Substitutions in a minibinder against the XerC core-binding domain

The target was the core-binding domain of the tyrosine recombinase XerC from Rickettsia africae.

Target sequence: TSIQALINKWQKYLVLQRNYSNHTVISYNNDLKHFLEFMNYYNSELVTINHIKTADIRLIRSWLAKRNCDNFTASSISRGLSAVKNFYRFLE

Starting minibinder sequence: SNPPPGSPGSMYLILMYATKEQLKIVLPELIEKAKDIDHEEIKELLEEIKEYIEKDELDEAMEAVERVDELLAQQ

Backbone model:
Amino acid sequence: TSIQALINKWQKYLVLQRNYSNHTVISYNNDLKHFLEFMNYYNSELVTINHIKTADIRLIRSWLAKRNCDNFTASSISRGLSAVKNFYRFLE
Amino acid sequence: SNPPPGSPGSMYLILMYATKEQLKIVLPELIEKAKDIDHEEIKELLEEIKEYIEKDELDEAMEAVERVDELLAQQ
Repeated sequence: TSIQALINKWQKYLVLQRNYSNHTVISYNNDLKHFLEFMNYYNSELVTINHIKTADIRLIRSWLAKRNCDNFTASSISRGLSAVKNFYRFLE
Repeated sequence: SNPPPGSPGSMYLILMYATKEQLKIVLPELIEKAKDIDHEEIKELLEEIKEYIEKDELDEAMEAVERVDELLAQQ
């Protein structure tokens, strides 16, 4: 199962079970892709399913620290967290 | 109960906590941005956000934050 296949299934979940608008689905997808790009940086290699499954508090703290250093607003940071939280809820 | 570290359930709990902590920063910032704006819906939403955070209803809290941001952008 590829990461893109997981993302596609998650997008269907957002539409069919959460009844999110197309704009919200696009926004959540972009937020997740930015998080996965951060994982590439954090792990120094292209993100894998195993990286997603084994992510921990240190990764989240590092991500938030980088967002704050890059001057993202608190609202922007919370929106990204909400999207990634939703993704991990879906993976359960 | 707390799922084992490194599982999707464990990560969800981490993200719940991180989201809640971030929303506790967002709420005072929204209150400050709205302090001189006499707008009934914004005032109601700010109270709702506080309650949603306290009740761990974080999806609802985030929806309300987005609505306040939208209304503030219209002012």

All structures and binding outcomes here were computed, and none was measured.

1. The first candidate changed binder methionine 11 to glutamine in helix 1, where the methionine lay against target Ala55, Asp56, Ile60 and Tyr88. The model said this greatly weakened the interface, so the starting design remained the parent sequence. Gln11 hydrogen-bonded to the target backbone at Lys53 and Ala55 but lost Asp56 and Ile60. Those bonds probably could not repay the cost of burying a polar amide.

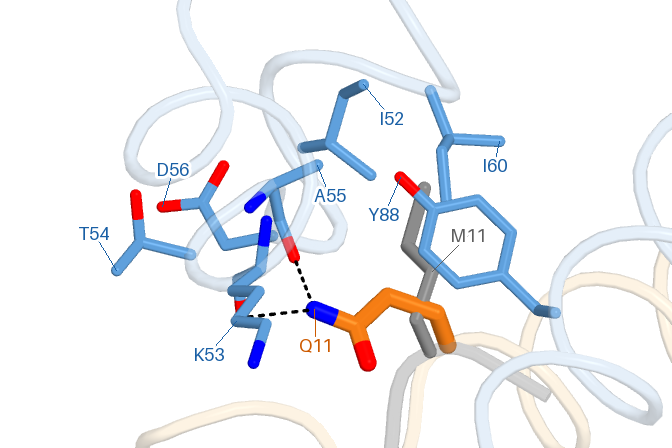
Methionine 11 (old side chain, gray) to glutamine (new, orange), with target residues including Lys53, Ala55 and Tyr88 in blue. Dashes in these pictures mark polar contacts in a single prediction; the text counts only contacts that most of the models share.

2. This candidate combined tyrosine 12 to tryptophan in helix 1 with aspartate 59 to tyrosine in helix 3. Binder Tyr12 rested on target Lys85 and Arg89, while binder Asp59 had no consistent partner. The pair sharply lowered predicted affinity and was dropped. Trp12 kept the same neighbours and Tyr59 reached target Tyr20 and Tyr28, but the binder shifted and its Ile14 left target Asp56 and Ile60. Added bulk at either position may have displaced it.

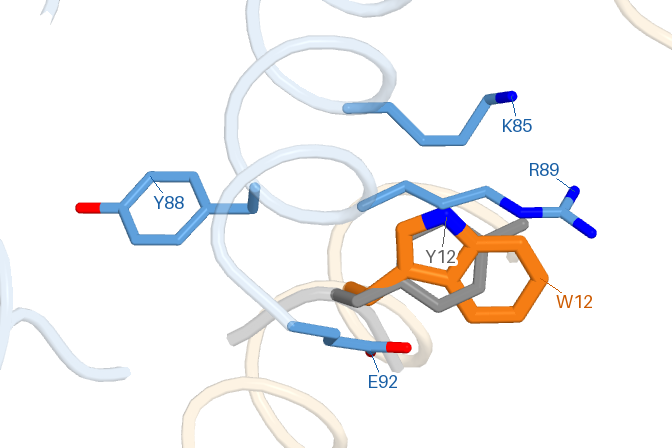
Tyrosine 12 to tryptophan, beside target Lys85, Tyr88 and Arg89.

3. Changing methionine 62 to glutamine replaced a helix 3 residue with no lasting hold on the target. Relative to the parent sequence, it was predicted to benefit binding, and it was carried forward. Gln62 hydrogen-bonded to target Ser78 and lay against Arg79 and Ser82, while binder Asp69 gained a hydrogen bond to target Ser75. An amide probably suited this polar, serine-rich surface better than a thioether.

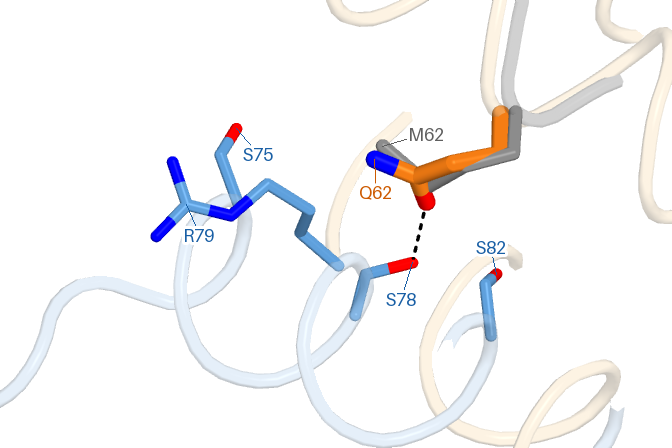
Methionine 62 to glutamine, with target Ser75, Ser78, Arg79 and Ser82.

4. Next came methionine 16 to alanine, shortening a helix 1 side chain that leaned on target Lys85. The variant was expected to bind about as well as the parent sequence and was not kept. Ala16 only grazed that lysine, suggesting that the methionine contact contributed little.

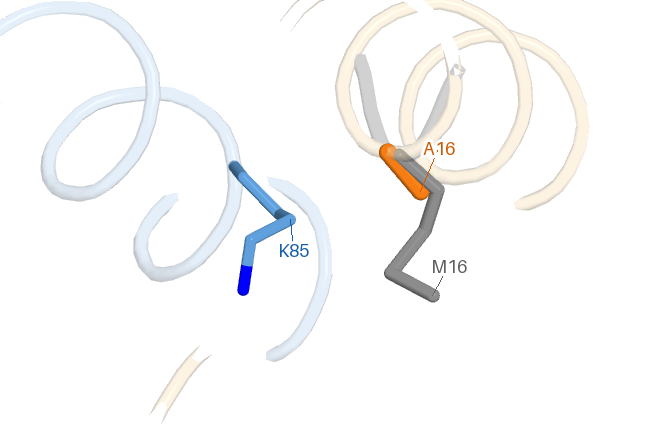
Methionine 16 to alanine, near target Lys85.

5. Threonine 19 to tryptophan and glutamine 22 to tyrosine were made together in helix 1. The threonine touched target Lys85; the glutamine hydrogen-bonded to the backbone of target Ala74 and lay along Ile77, Ser78 and Leu81. The pair was predicted to reduce affinity greatly and was discarded. Trp19 hydrogen-bonded to target Ser78, and Tyr22 traded the backbone bond for one to target Asn68. Binder Gln62, however, lost its packing against target Ser78 and Arg79. The rings may have crowded it out, though neither substitution was tested alone.

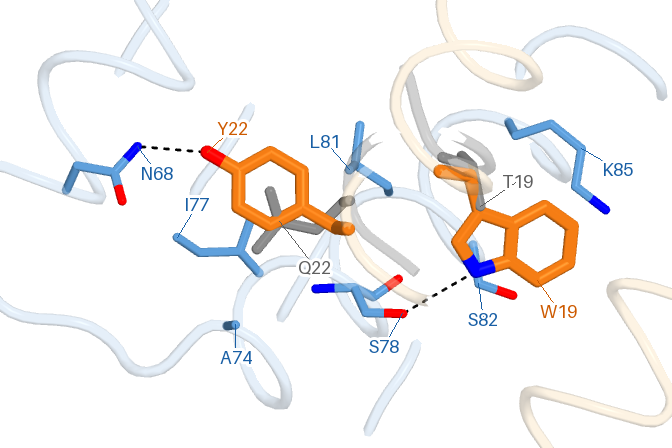
Threonine 19 to tryptophan and glutamine 22 to tyrosine, with target Asn68, Ala74, Ser78, Leu81 and Lys85.

6. Glycine 6 to tyrosine altered a binder loop residue that only brushed target Lys53. The model left the interface about as strong as before, and the parent sequence stood. Tyr6 found no regular partner, so its ring presumably stayed in solvent.

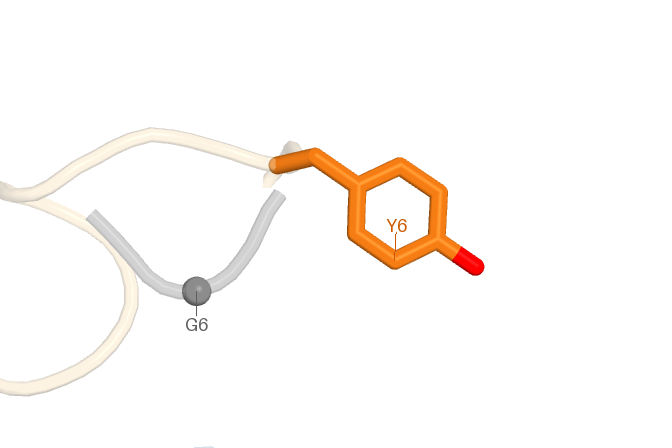
Glycine 6 to tyrosine, with the old binder laid onto the new pose and no target residue near enough to draw.

7. This candidate paired threonine 19 to leucine with aspartate 69 to glutamate. The threonine touched target Lys85, and the aspartate, in helix 3, hydrogen-bonded to target Ser75. Together they raised predicted affinity slightly, and both entered the parent sequence. Leu19 spread across target Ser78, Leu81, Ser82 and Lys85, Glu69 kept the hydrogen bond, and binder Leu23 and Val26 settled against target Ser78 and Ser75, respectively. Leucine plausibly filled space without crowding, but its share of the gain was not isolated.

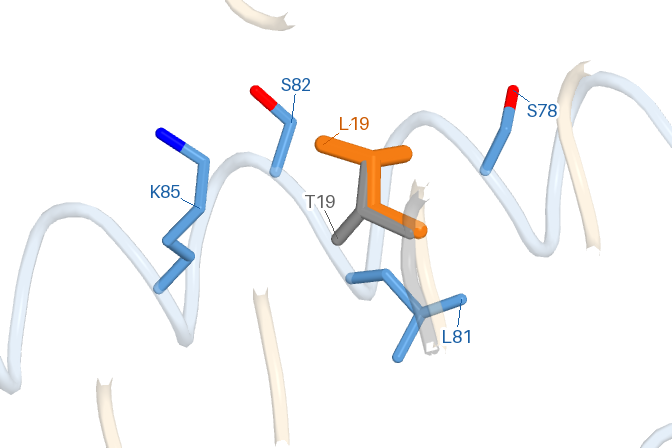
Threonine 19 to leucine, with target Ser78, Leu81, Ser82 and Lys85.

8. Alanine 18 to leucine enlarged a helix 1 residue that sat against target Leu81. It was computed to be roughly neutral for binding and was set aside. Leu18 reached target Ile60 instead, while binder Ile14 lost that same partner, so one hydrophobic contact seems merely to have replaced another.

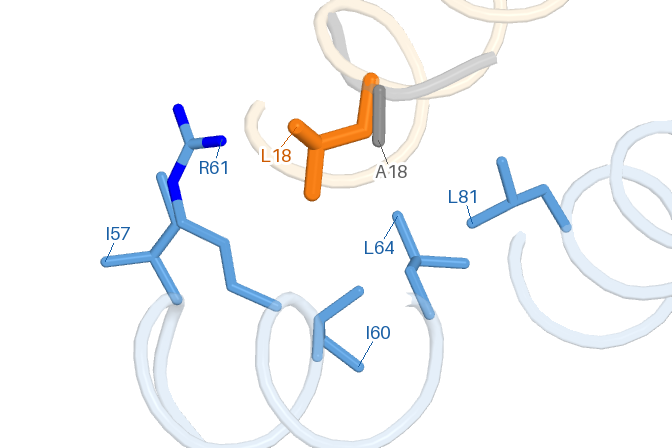
Alanine 18 to leucine, among target Ile57, Ile60, Leu64 and Leu81.

9. In helix 3, glutamate 66 to tyrosine replaced a residue lying against target Arg79. The modelled variant bound about the same, and the glutamate stayed. Tyr66 kept the arginine and added target His23 and Thr24, but binder Gln62 lost target Arg79 and binder Val26 lost target Ser75. Gains and losses may have cancelled.

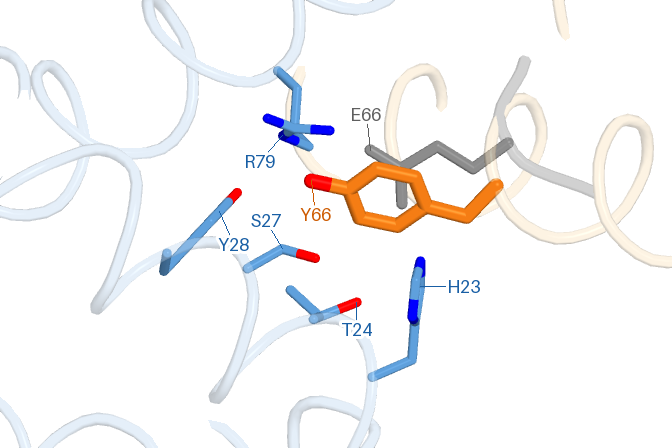
Glutamate 66 to tyrosine, with target His23, Thr24 and Arg79.

10. Proline 8 to isoleucine came early in helix 1, where the proline touched target Leu91. Compared with the parent sequence, it was predicted to enhance affinity slightly, and it was adopted. Ile8 held target Leu91 and added Lys53 and Glu92, while binder Tyr12 gained target Tyr88. The branched side chain probably covered this edge of the site more fully.

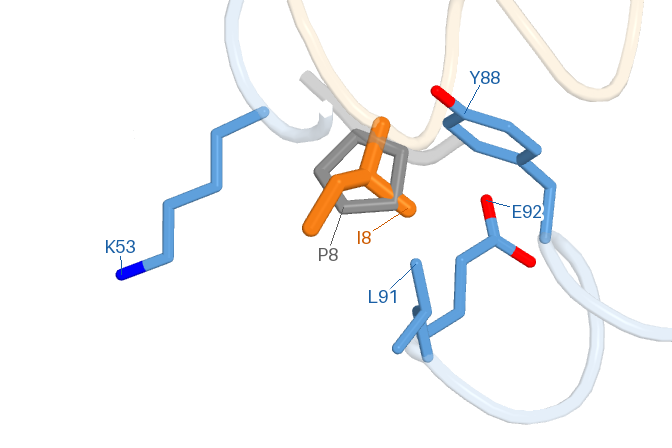
Proline 8 to isoleucine, with target Lys53, Tyr88, Leu91 and Glu92.

11. Methionine 11 to isoleucine was combined with methionine 16 to tyrosine. The former methionine contacted target Ala55, Asp56, Ile60 and Tyr88, the latter target Lys85. The model said interface strength was largely intact, and neither substitution was kept. Ile11 retained only target Ala55 and Tyr88, and Tyr16 stayed on the lysine. Glutamine at position 11 had lost the same packing and fared far worse, so hydrophobic character may matter more than reach, although compensation by Tyr16 could not be excluded.

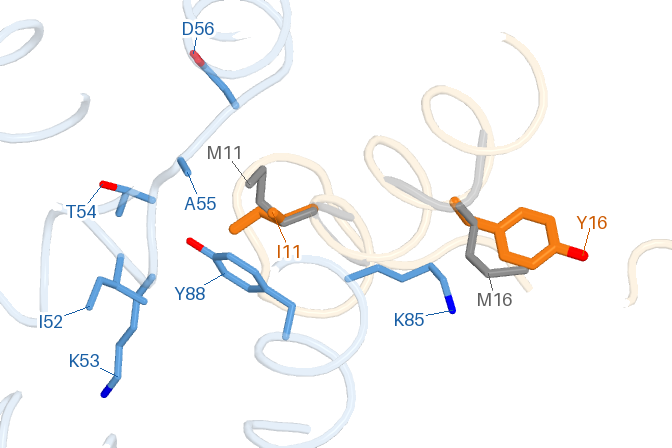
Methionine 11 to isoleucine and methionine 16 to tyrosine, with target Ala55, Asp56, Lys85 and Tyr88.

12. Methionine 16 to glutamate put a negative charge where the methionine met target Lys85. Predicted affinity was essentially unchanged, and the parent sequence stood. Glu16 lay against the lysine without forming a salt bridge, and binder Asp59 lost its bridge to target Arg18. Simply placing opposite charges nearby apparently offered no net gain.

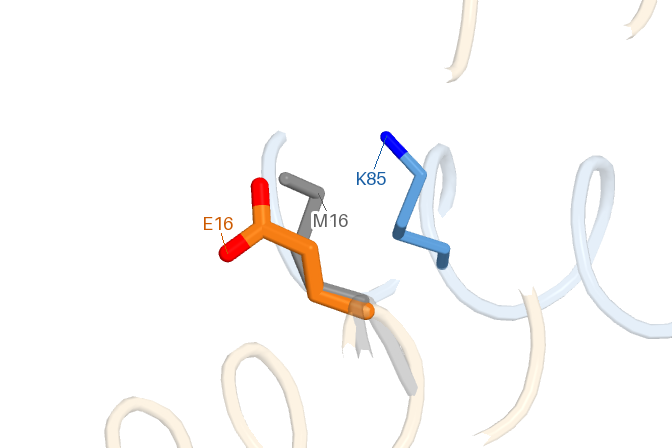
Methionine 16 to glutamate, beside target Lys85.

13. Isoleucine 14 to arginine replaced a helix 1 residue nestled against target Asp56, Ile57 and Ile60. The substitution was predicted to be neutral and was not retained. Arg14 kept only target Ile57 and made no salt bridge to Asp56. This position may be peripheral enough for a charged tip to reach water.

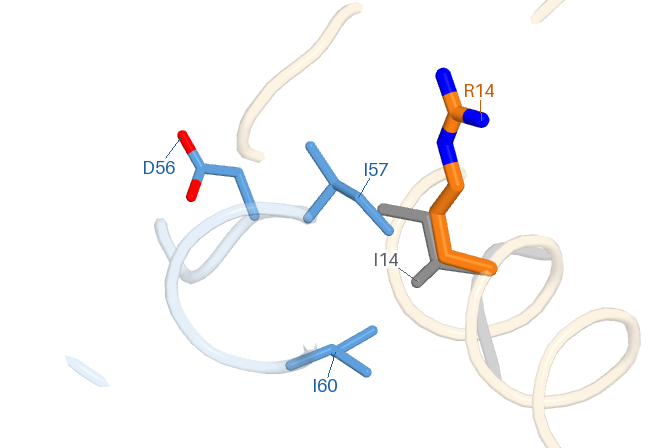
Isoleucine 14 to arginine, with target Asp56, Ile57 and Ile60.

14. Methionine 16 to alanine was tried again in the updated parent sequence, where the methionine still rested on target Lys85. The variant was expected to bind about equally well and was passed over. Ala16 scarcely reached the lysine. With tyrosine and glutamate also tolerated, this position appeared to ask little of its side chain.

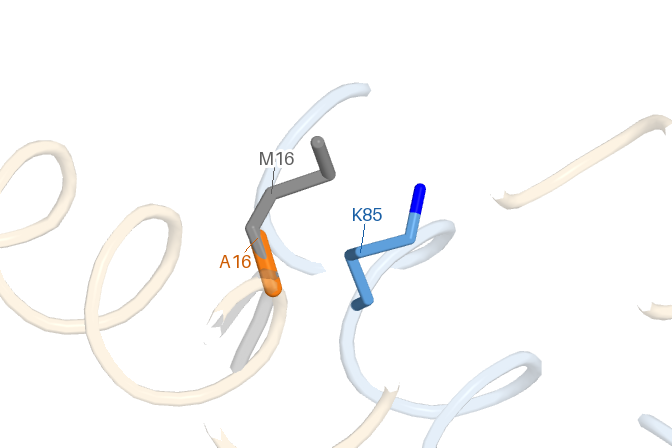
Methionine 16 to alanine in the updated binder, near target Lys85.

15. Isoleucine 8 to proline and leucine 19 to threonine restored two starting residues. The isoleucine touched target Lys53, Leu91 and Glu92, and the leucine target Ser78, Leu81, Ser82 and Lys85. The reversal was predicted to reduce affinity and was rejected. Pro8 made no persistent contact, and Thr19 kept only target Lys85. Lost packing was the likely cause, and binder Glu69, still present, did not sustain the earlier gains by itself.

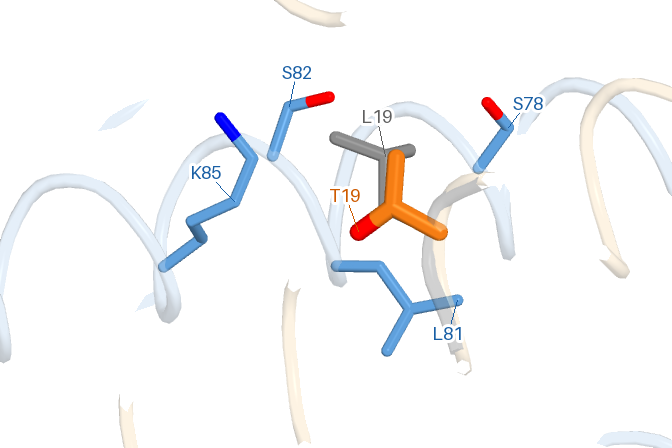
Leucine 19 to threonine, with target Ser78, Leu81, Ser82 and Lys85.

16. Isoleucine 25 to valine trimmed a helix 1 residue that just skimmed target Ala74. The model rated the interface about the same, and the isoleucine stayed. Val25 was similarly marginal, so the missing carbon had probably done little for binding.

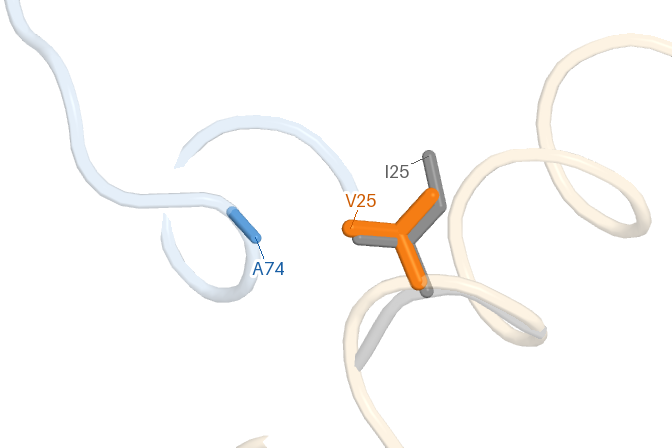
Isoleucine 25 to valine, near target Ala74.

17. Serine 7 to methionine lengthened a loop residue in glancing contact with target Lys53 and Ala55. Computed affinity hardly moved, and the substitution was left out. Met7 only brushed the lysine, suggesting that this stretch of loop offered little purchase on the target.

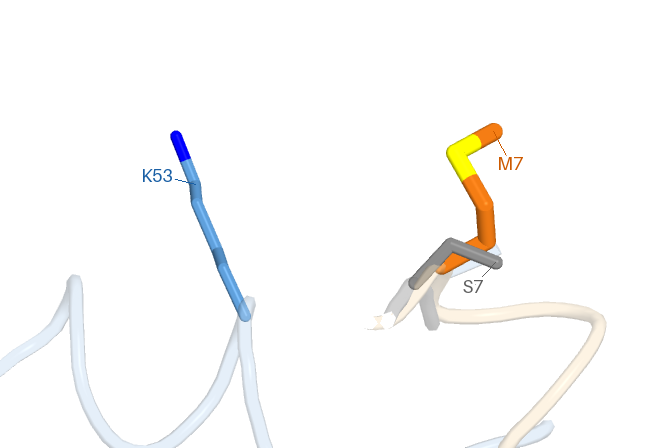
Serine 7 to methionine, near target Lys53.

18. Leucine 15 to alanine cut back a helix 1 side chain seated among target Ile60, Val84, Lys85 and Tyr88. It was predicted to be about neutral for binding, and the parent sequence was retained. Ala15 touched only the lysine, while binder Asp59 gained a hydrogen bond to target Asn86. The contacts did not readily explain why losing such central packing cost so little.

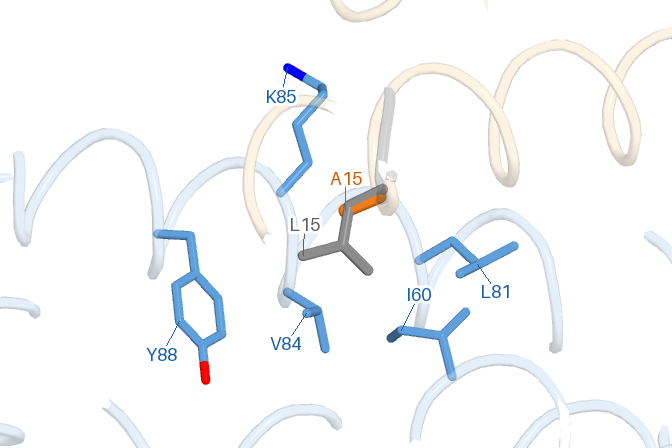
Leucine 15 to alanine, among target Ile60, Val84, Lys85 and Tyr88.

19. Glycine 6 to serine accompanied alanine 18 to methionine. The glycine lightly skirted target Lys53 through Asp56, and the alanine touched target Leu81. The modelled variant bound much like the parent sequence and was not adopted. Ser6 had no stable partner, while Met18 kept target Leu81 and added Ile60 and Arg61. As with leucine at position 18, binder Ile14 lost target Ile60, again suggesting competition for the same surface.

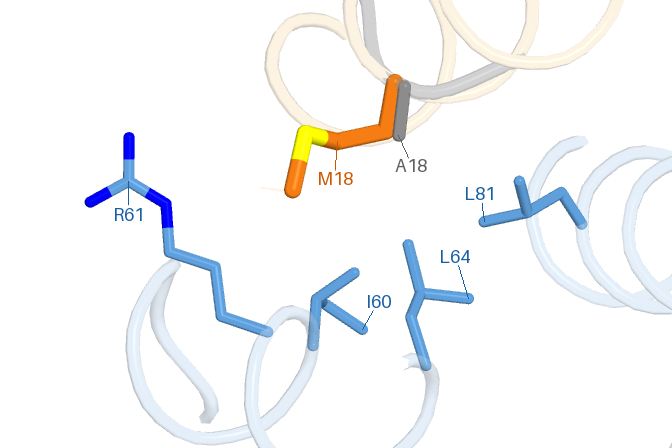
Alanine 18 to methionine, with target Ile60, Arg61, Leu64 and Leu81.

The best design overall was candidate 10, which carried proline 8 to isoleucine, threonine 19 to leucine, methionine 62 to glutamine and aspartate 69 to glutamate. It was predicted to bind far better than the starting design, and its interface was modelled with confidence.

Final sequence: SNPPPGSIGSMYLILMYALKEQLKIVLPELIEKAKDIDHEEIKELLEEIKEYIEKDELDEAQEAVERVEELLAQQ

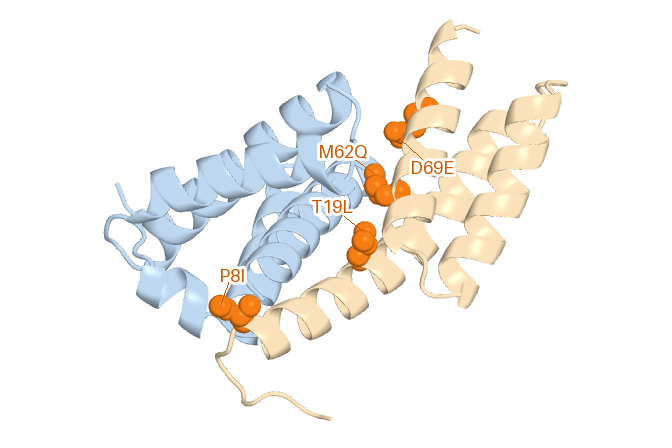
The whole final complex, with the target pale blue, the binder pale orange and the side chains that differ from the start as orange spheres.

For this target, the predictions favored a binder with medium-sized hydrophobic side chains along helix 1 and polar ones along helix 3. On helix 1, that meant isoleucine at position 8 against target Leu91, a nonpolar residue such as methionine at 11 against target Ala55 and Tyr88, and probably leucine at 19 beside target Leu81. On helix 3, the clearest single gain came from glutamine at 62, hydrogen-bonded to target Ser78. The favored design also set binder Tyr12 against target Lys85, Tyr88 and Arg89, hydrogen-bonded binder Gln22 to the backbone of target Ala74 and binder Glu69 to target Ser75, and salt-bridged binder Asp59 to target Arg18 and Lys85, although none of these positions was varied alone.

The substitutions tried at binder positions 6, 7, 14, 15, 16, 18, 25 and 66 made little predicted difference, even when they added or removed contacts. The predictions argued against a polar side chain like glutamine at 11, against returning 8 and 19 together to proline and threonine, and against introducing large aromatic pairs at 12 and 59 or at 19 and 22, where new contacts came at the expense of existing packing.